A nanobody against an AsnC/Lrp ligand-binding domain

The nanobody covered one exposed helix, with the loops around it, on a bacterial transcription regulator protein containing an AsnC/Lrp ligand-binding domain. All effects on binding described here were estimated from computed structures, and none was tested by experiment. Residues are numbered sequentially along each chain, not by an antibody scheme.

Target sequence: MRAYILINVRPGKVRDVVSFVSGLEGVRHADACWGLPDVFVYVETPDEKKLNELVMENLQKLEGVERTETHIVVE

Starting nanobody: EVQLVESGGGLVQPGGSLRLSCAASGFAISDRDMAWYRQAPGKGRELVAGIATDGSLLYADSVKGRFTISRDNAKNTLYLQMNSLRPEDTAVYYCAAIQEDEPLGSITIHWGQGTLVTVSS

Predicted starting complex, target first:
């Protein structure tokens, strides 16, 4: 299962979020971008349960993360 | 060339403390973002704590106030002081060195082999 996670991050925490998100299980790329959202994360997980765990328990609970949007890749 | 060796894991009762160490070689730990991650059985690897090159700290909510990340640049060693341990802290703990490679901005992560922490009554 492939997805893009769009993340809004509190000012001053964007670099830290990009750096440390990169070590989470399933994260293949993380980049800071100008504009909104602040960070794009590309993930590959075995199934929807693991994708939800990554988003809910790891990304959303990370200091500086204000909002996430999950976009599951179709086909 | 780059190597990270964790130590200090073990069996501890709830409420106890452990200090994990990560000895680094092949690079200076002051030059890279350093972090502790952990993986419990059946779960994905999650962030525990990070320390950036500029000294900025980041903790997972679940460990904030109980765990402290630090480094000793003279010994080239990263530490994790774990206090008030709970059964849910049971996991293999991994040291990681995070390098942003200048060409194309790619990220390389070097992992240690892990040290097991078991918190059990």

In the starting model, Phe20 of the target helix lay among the binder's Asp33, Ala35, Leu47, Leu58 and Ile98. Framework residues Tyr37 and Arg45 hydrogen-bonded to the target backbone, and Arg45 also paired with target Glu25. This sequence was the initial working design.

The first mutant combined Ser56 to Arg and Leu57 to Pro in CDR2 with Ile107 to Leu in CDR3. The serine had hydrogen-bonded to target Asp16, the leucine had grazed Lys13, and the isoleucine had rested on Ser22. The calculation strongly disfavored the set. No reliable pose emerged; a lost hydrogen bond or a proline-strained backbone could have contributed.

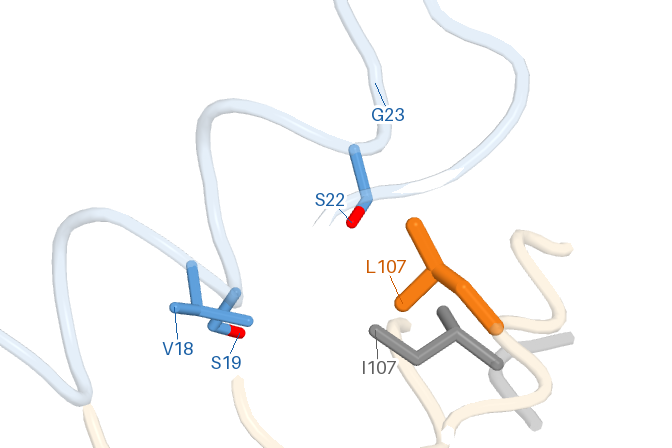
Ile107 to Leu on the earlier pose, near target Val18, Ser19 and Ser22, with the old side chain gray, the new one orange and target residues blue. Here and below, any dashes link polar atoms that lie close in one sampled model; the discussion ignores those that don't recur across predictions.

Next came Ala52 to Tyr in CDR2, with Ile98 to Asn and Ile109 to Thr in CDR3. The alanine had brushed target Asp16 and Phe20, while the isoleucines had lain against Phe20 and Ser22, respectively. This mutant was predicted to bind far more weakly and could not be placed with confidence. Crowding by tyrosine and loss of hydrophobic surface were both plausible causes.

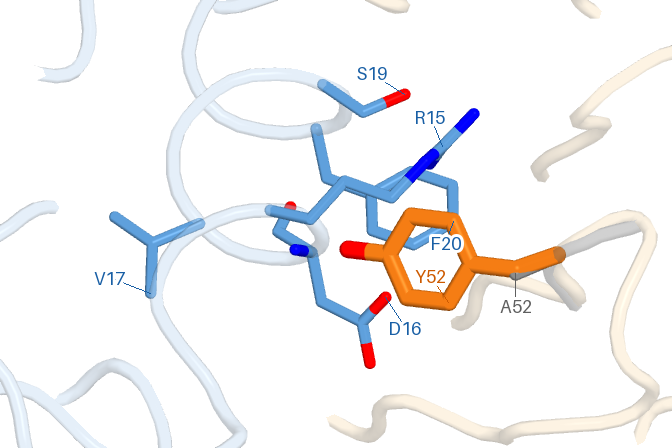
Ala52 to Tyr on the earlier pose, beside target Asp16 and Phe20.

Asp33 to Trp replaced a CDR1 residue that had formed a salt bridge with target Arg15, hydrogen-bonded to Ser19 and touched Phe20. The swap was expected to reduce affinity sharply, and the pose became uncertain. A bulky, neutral indole presumably could not stand in for a carboxylate serving two polar partners.

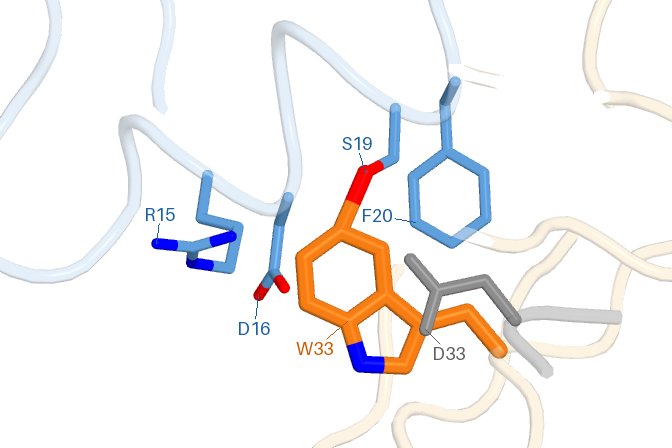
Asp33 to Trp, with target Arg15, Ser19 and Phe20.

Leu58 to Arg altered a CDR2 side chain lying against target Phe20 and Leu62. It was heavily disfavored by the calculation, leaving no dependable model of the complex. The likely cost was pushing a charge into a hydrophobic contact.

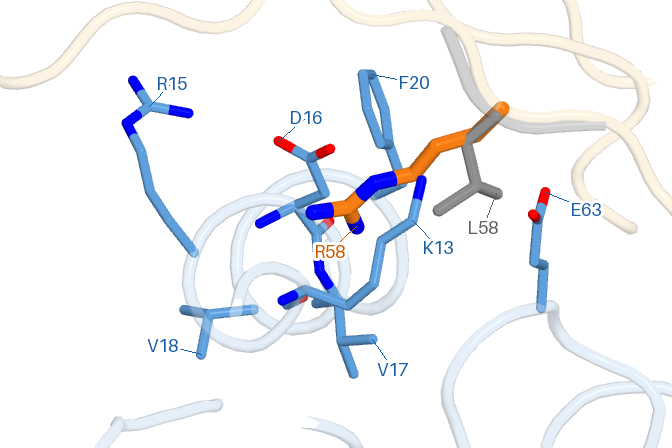
Leu58 to Arg on the earlier pose, near target Asp16, Phe20 and Glu63.

Met34 to Tyr, Leu57 to Tyr and Ile107 to Thr put one swap in each CDR. The first two residues had only skimmed target Phe20 and Lys13, and the third had leaned on Ser22. Predicted affinity was essentially unchanged, and the swaps were not kept. Binder Tyr57 and Tyr59 gained backbone-mediated hydrogen bonds to target Lys13 and Glu63, but Thr107 scarcely reached target Ser22 and binder Leu58 left target Leu62. Gains and losses may have cancelled.

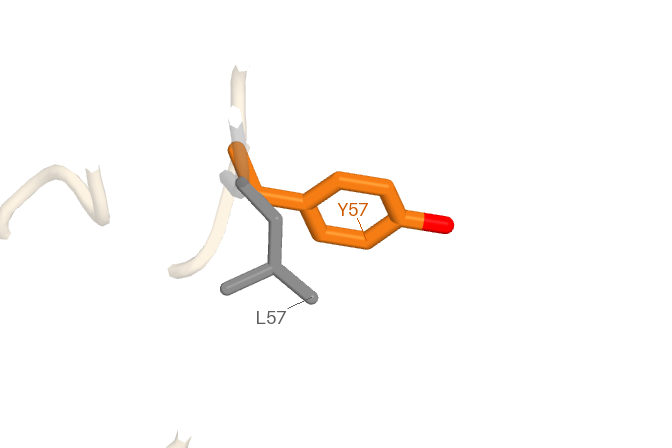
Leu57 to Tyr, with no target residue near enough to draw.

Leu58 to Tyr put an aromatic ring where leucine had met target Phe20 and Leu62. The mutant was predicted to bind much more weakly, with no settled pose. The space beside the phenylalanine probably could not accommodate a rigid ring with a polar tip.

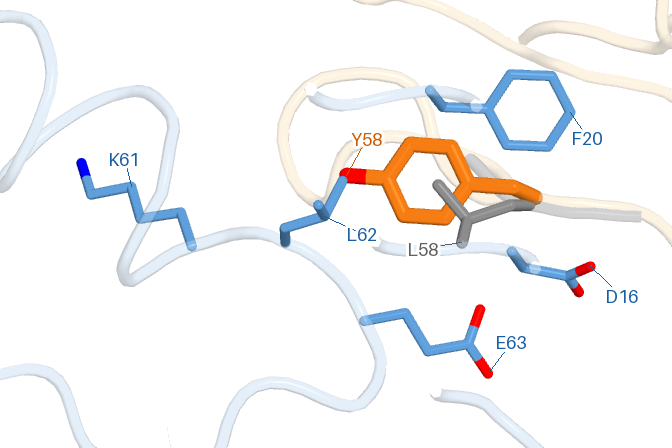
Leu58 to Tyr on the earlier pose, near target Phe20, Leu62 and Glu63.

Gly50 to Ile added a side chain at a CDR2 position just within reach of target Phe20. This was expected to reduce affinity greatly, and no convincing complex formed. Although isoleucine generally packs well with phenylalanine, the glycine seems to have provided room for the ring.

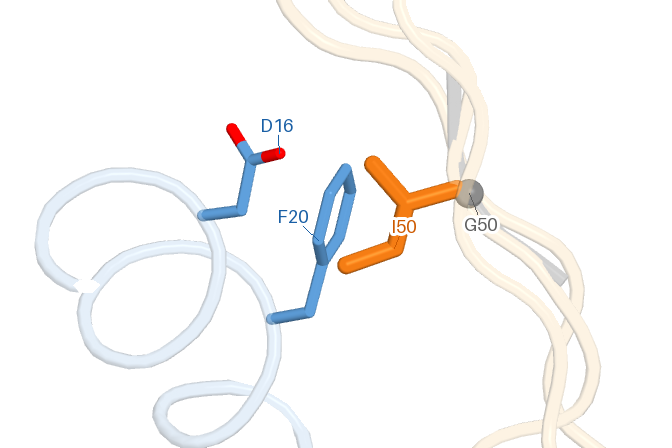
Gly50 to Ile on the earlier pose, beside target Asp16 and Phe20.

Ser106 to Arg changed a CDR3 residue that had no consistent contact with the target. It was favored by the calculation and became the working design. The arginine found no steady partner either, and the only new contact was elsewhere, between binder Asp61 and target Lys61, so the contacts did not readily explain the gain.

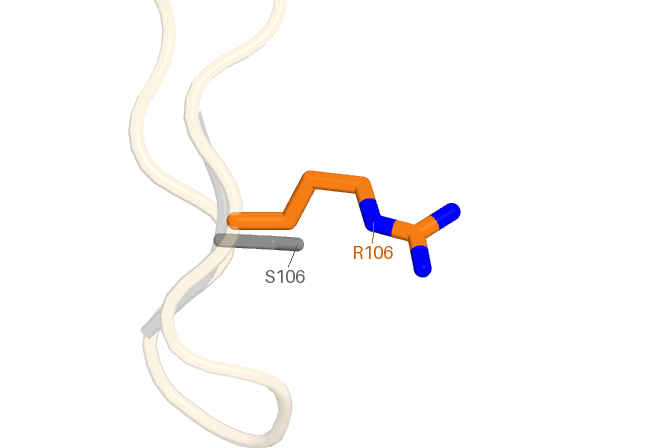
Ser106 to Arg, with no target residue within drawing distance.

On that background came Asp33 to Glu, Gly50 to Lys and Ser56 to Gly. The aspartate had engaged target Arg15, Ser19 and Phe20, the glycine had bordered Phe20, and the serine had bonded to Asp16. The mutant was predicted to bind far more weakly, and its placement was unreliable. Lysine may have filled the same space as isoleucine had at position 50, though the other swaps could also have disrupted polar contacts.

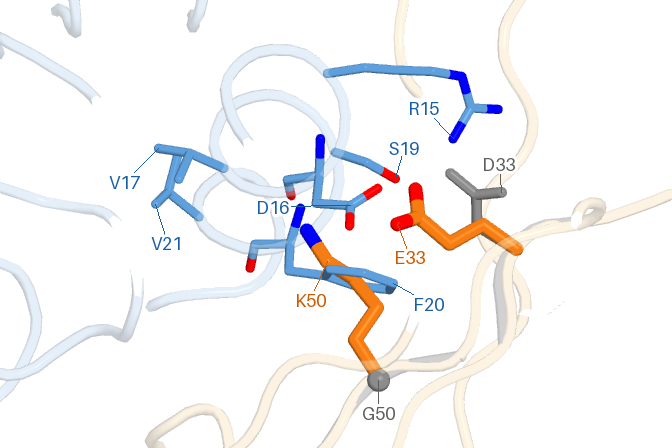
Asp33 to Glu and Gly50 to Lys on the earlier pose, near target Arg15, Ser19 and Phe20.

Leu58 to Met replaced a leucine that now sat against target Asp16 and Phe20. The swap was expected to enhance affinity and was carried forward. Methionine kept both partners, while binder Ser56 gained a hydrogen bond to target Lys13, and binder Ile98 and Ile107 reached target Ser19 and Val18. Contacts with the target's Lys61 to Glu63 loop were lost, including a salt bridge. A flexible, unbranched hydrophobic chain may have let the nanobody settle more closely on the helix.

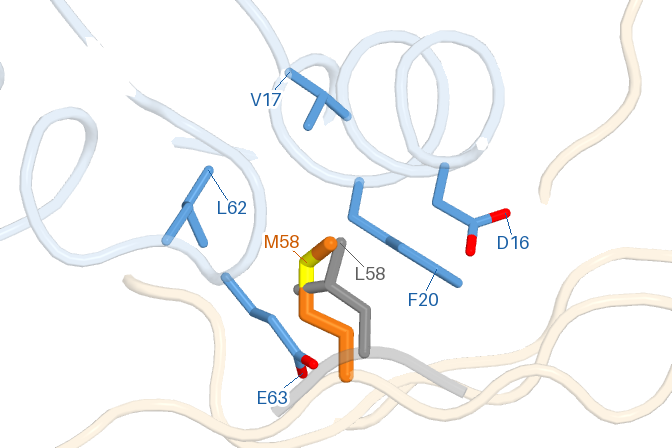
Leu58 to Met, with target Asp16, Phe20 and Leu62.

Ile51 to Met, Met58 to Arg and Ile98 to Ser followed. All three residues had touched target Phe20, the first only lightly; the second had also met Asp16 and the third Ser19. The calculation strongly disfavored the combination and gave no trustworthy pose. Arginine at 58 had already fared badly alone, and serine probably stripped more cover from the ring.

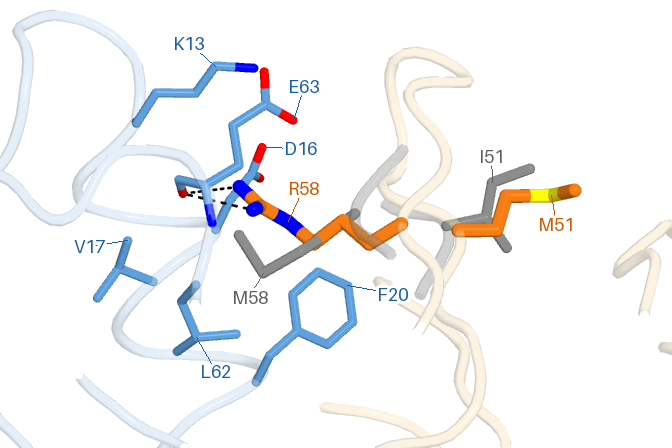
Met58 to Arg and Ile51 to Met, with target Asp16, Phe20 and Leu62.

Leu104 to Gly removed a CDR3 side chain with no lasting target contact. Predicted binding stayed about the same, and the working design was retained. Glycine was equally out of contact, suggesting that this side chain contributed little.

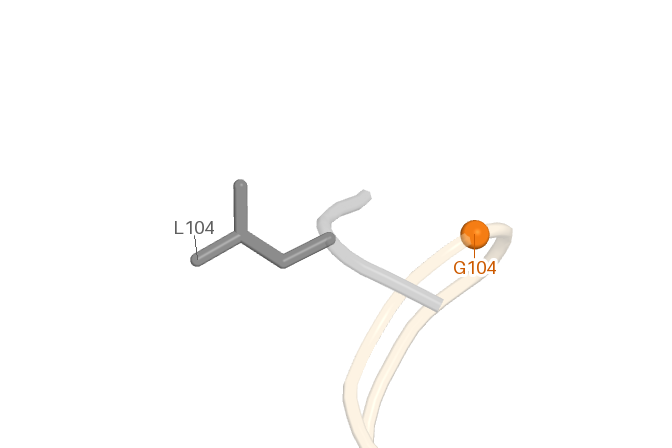
Leu104 to Gly, with the old binder laid on the new pose and no target residue close enough to show.

Another mutant joined Arg32 to Tyr in CDR1 with Ile98 to Leu and Glu100 to His in CDR3. Only the isoleucine had made steady contact, with target Ser19 and Phe20. The mutant was predicted to bind more tightly and became the working design. Tyr32 stayed clear, Leu98 kept target Phe20, and His100 lay against target Arg15 and Ser19, hydrogen-bonding to the serine. Binder Arg106 now made a hydrogen bond to target His29 and a salt bridge to Asp31. These added CDR3 contacts probably helped, although no single swap could be credited.

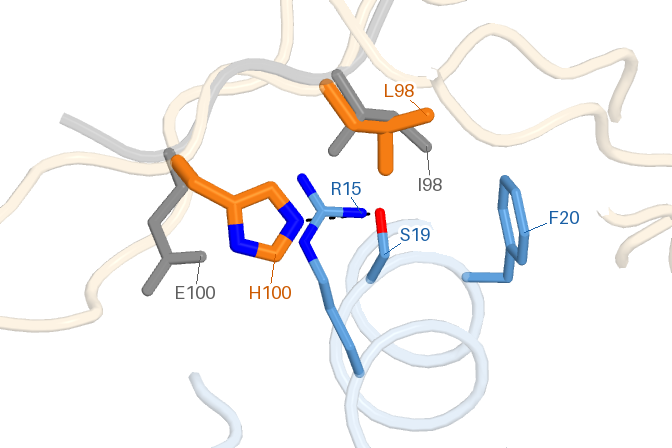
Ile98 to Leu and Glu100 to His, with target Arg15, Ser19 and Phe20.

Ala35 to Trp, Thr53 to Asp and Ile109 to Leu came together. The alanine had abutted target Phe20, the CDR2 threonine had grazed Arg15, and the isoleucine had covered Ser22. The set was expected to reduce affinity severely, and no pose was credible. Tryptophan crowding the phenylalanine was a reasonable suspect, but it was never tried alone.

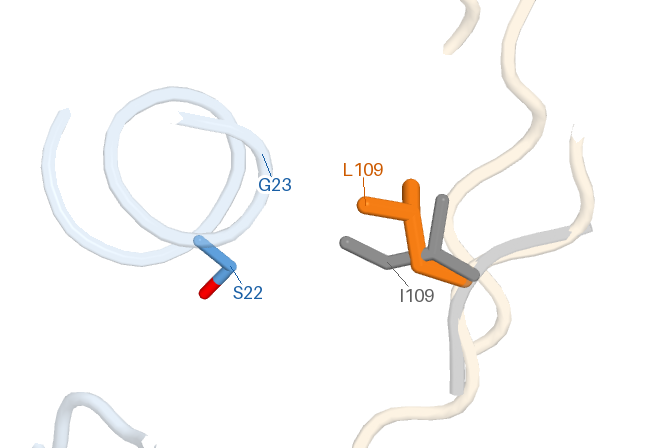
Ile109 to Leu on the earlier pose, beside target Ser22 and Gly23.

Met58 to Leu, His100 to Asp and Ile109 to Val changed residues that had touched, in turn, target Asp16 and Phe20, Arg15 and Ser19, and Ser22. The mutant was disfavored by the calculation. Val109 still met target Ser22, and Leu58 touched target Phe20 and Glu63 as some earlier loop contacts returned, but Asp100 had no steady partner. Losing the histidine's contacts and reversing the methionine swap likely both mattered.

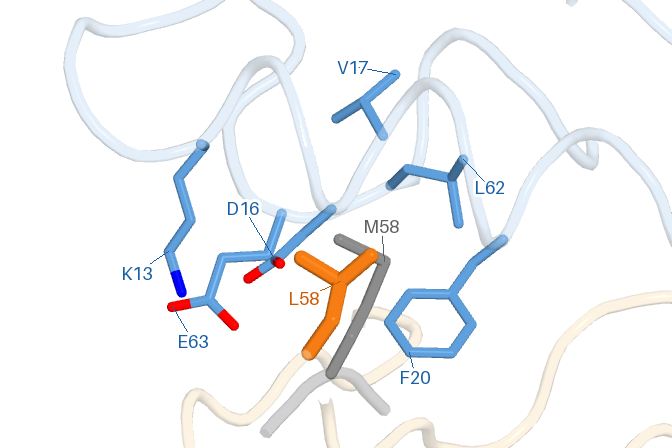
Met58 to Leu, with target Asp16, Phe20 and Glu63.

Arg106 to Ile replaced the side chain that had reached His29 and Asp31 on a target strand. The mutant was predicted to bind much more weakly. The pose shifted, Ile106 merely brushed target His71, and binder His100 lost its packing against target Arg15. The arginine's charge and hydrogen bonding had apparently helped hold CDR3 in position.

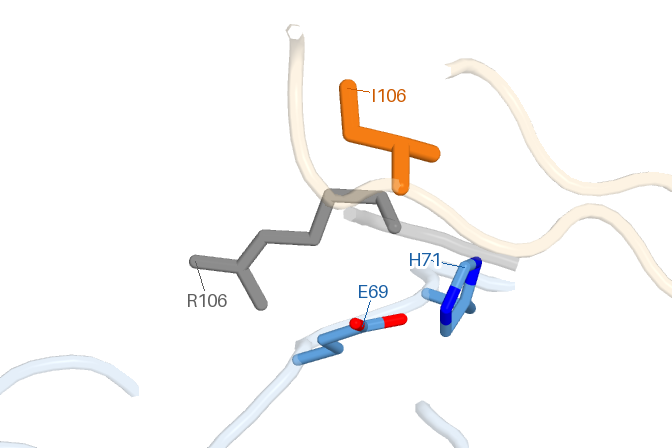
Arg106 to Ile, with the old binder laid on the new pose, near target Glu69 and His71.

The best design overall carried Arg32 to Tyr, Leu58 to Met, Ile98 to Leu, Glu100 to His and Ser106 to Arg. It was predicted to bind far more tightly than the start, with a confidently modeled interface.

Final nanobody: EVQLVESGGGLVQPGGSLRLSCAASGFAISDYDMAWYRQAPGKGRELVAGIATDGSLMYADSVKGRFTISRDNAKNTLYLQMNSLRPEDTAVYYCAALQHDEPLGRITIHWGQGTLVTVSS

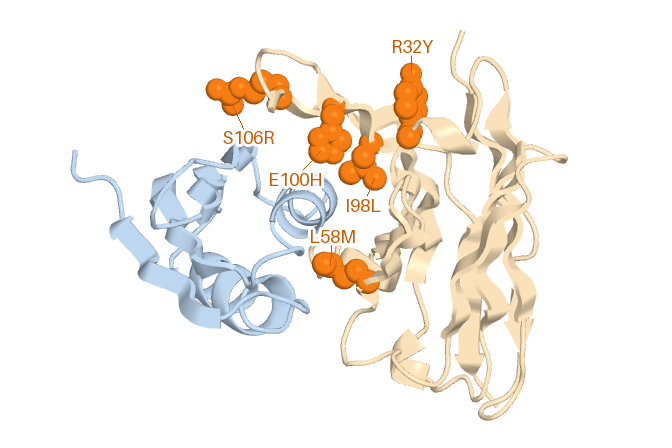
The final complex, with the target pale blue, the binder pale orange and the changed side chains as orange spheres.

The predictions favored a close-fitting pocket for target Phe20, built from small binder residues at 35 and 50 and aliphatic ones at 47 and 98, with methionine the best of those tried at 58. Around it they favored polar partners: binder Asp33 and His100 for target Arg15 and Ser19, Ser56 for target Asp16, and Arg106 for target His29 and Asp31. Binder Ile107 and Ile109 covered target Ser22, while framework Tyr37 and Arg45, never varied, held the end of the helix and the following loop. The swaps to avoid, on these calculations, were those that added bulk in the pocket, put arginine or tyrosine at 58, or traded the charges at 33 and 106 for hydrophobic side chains.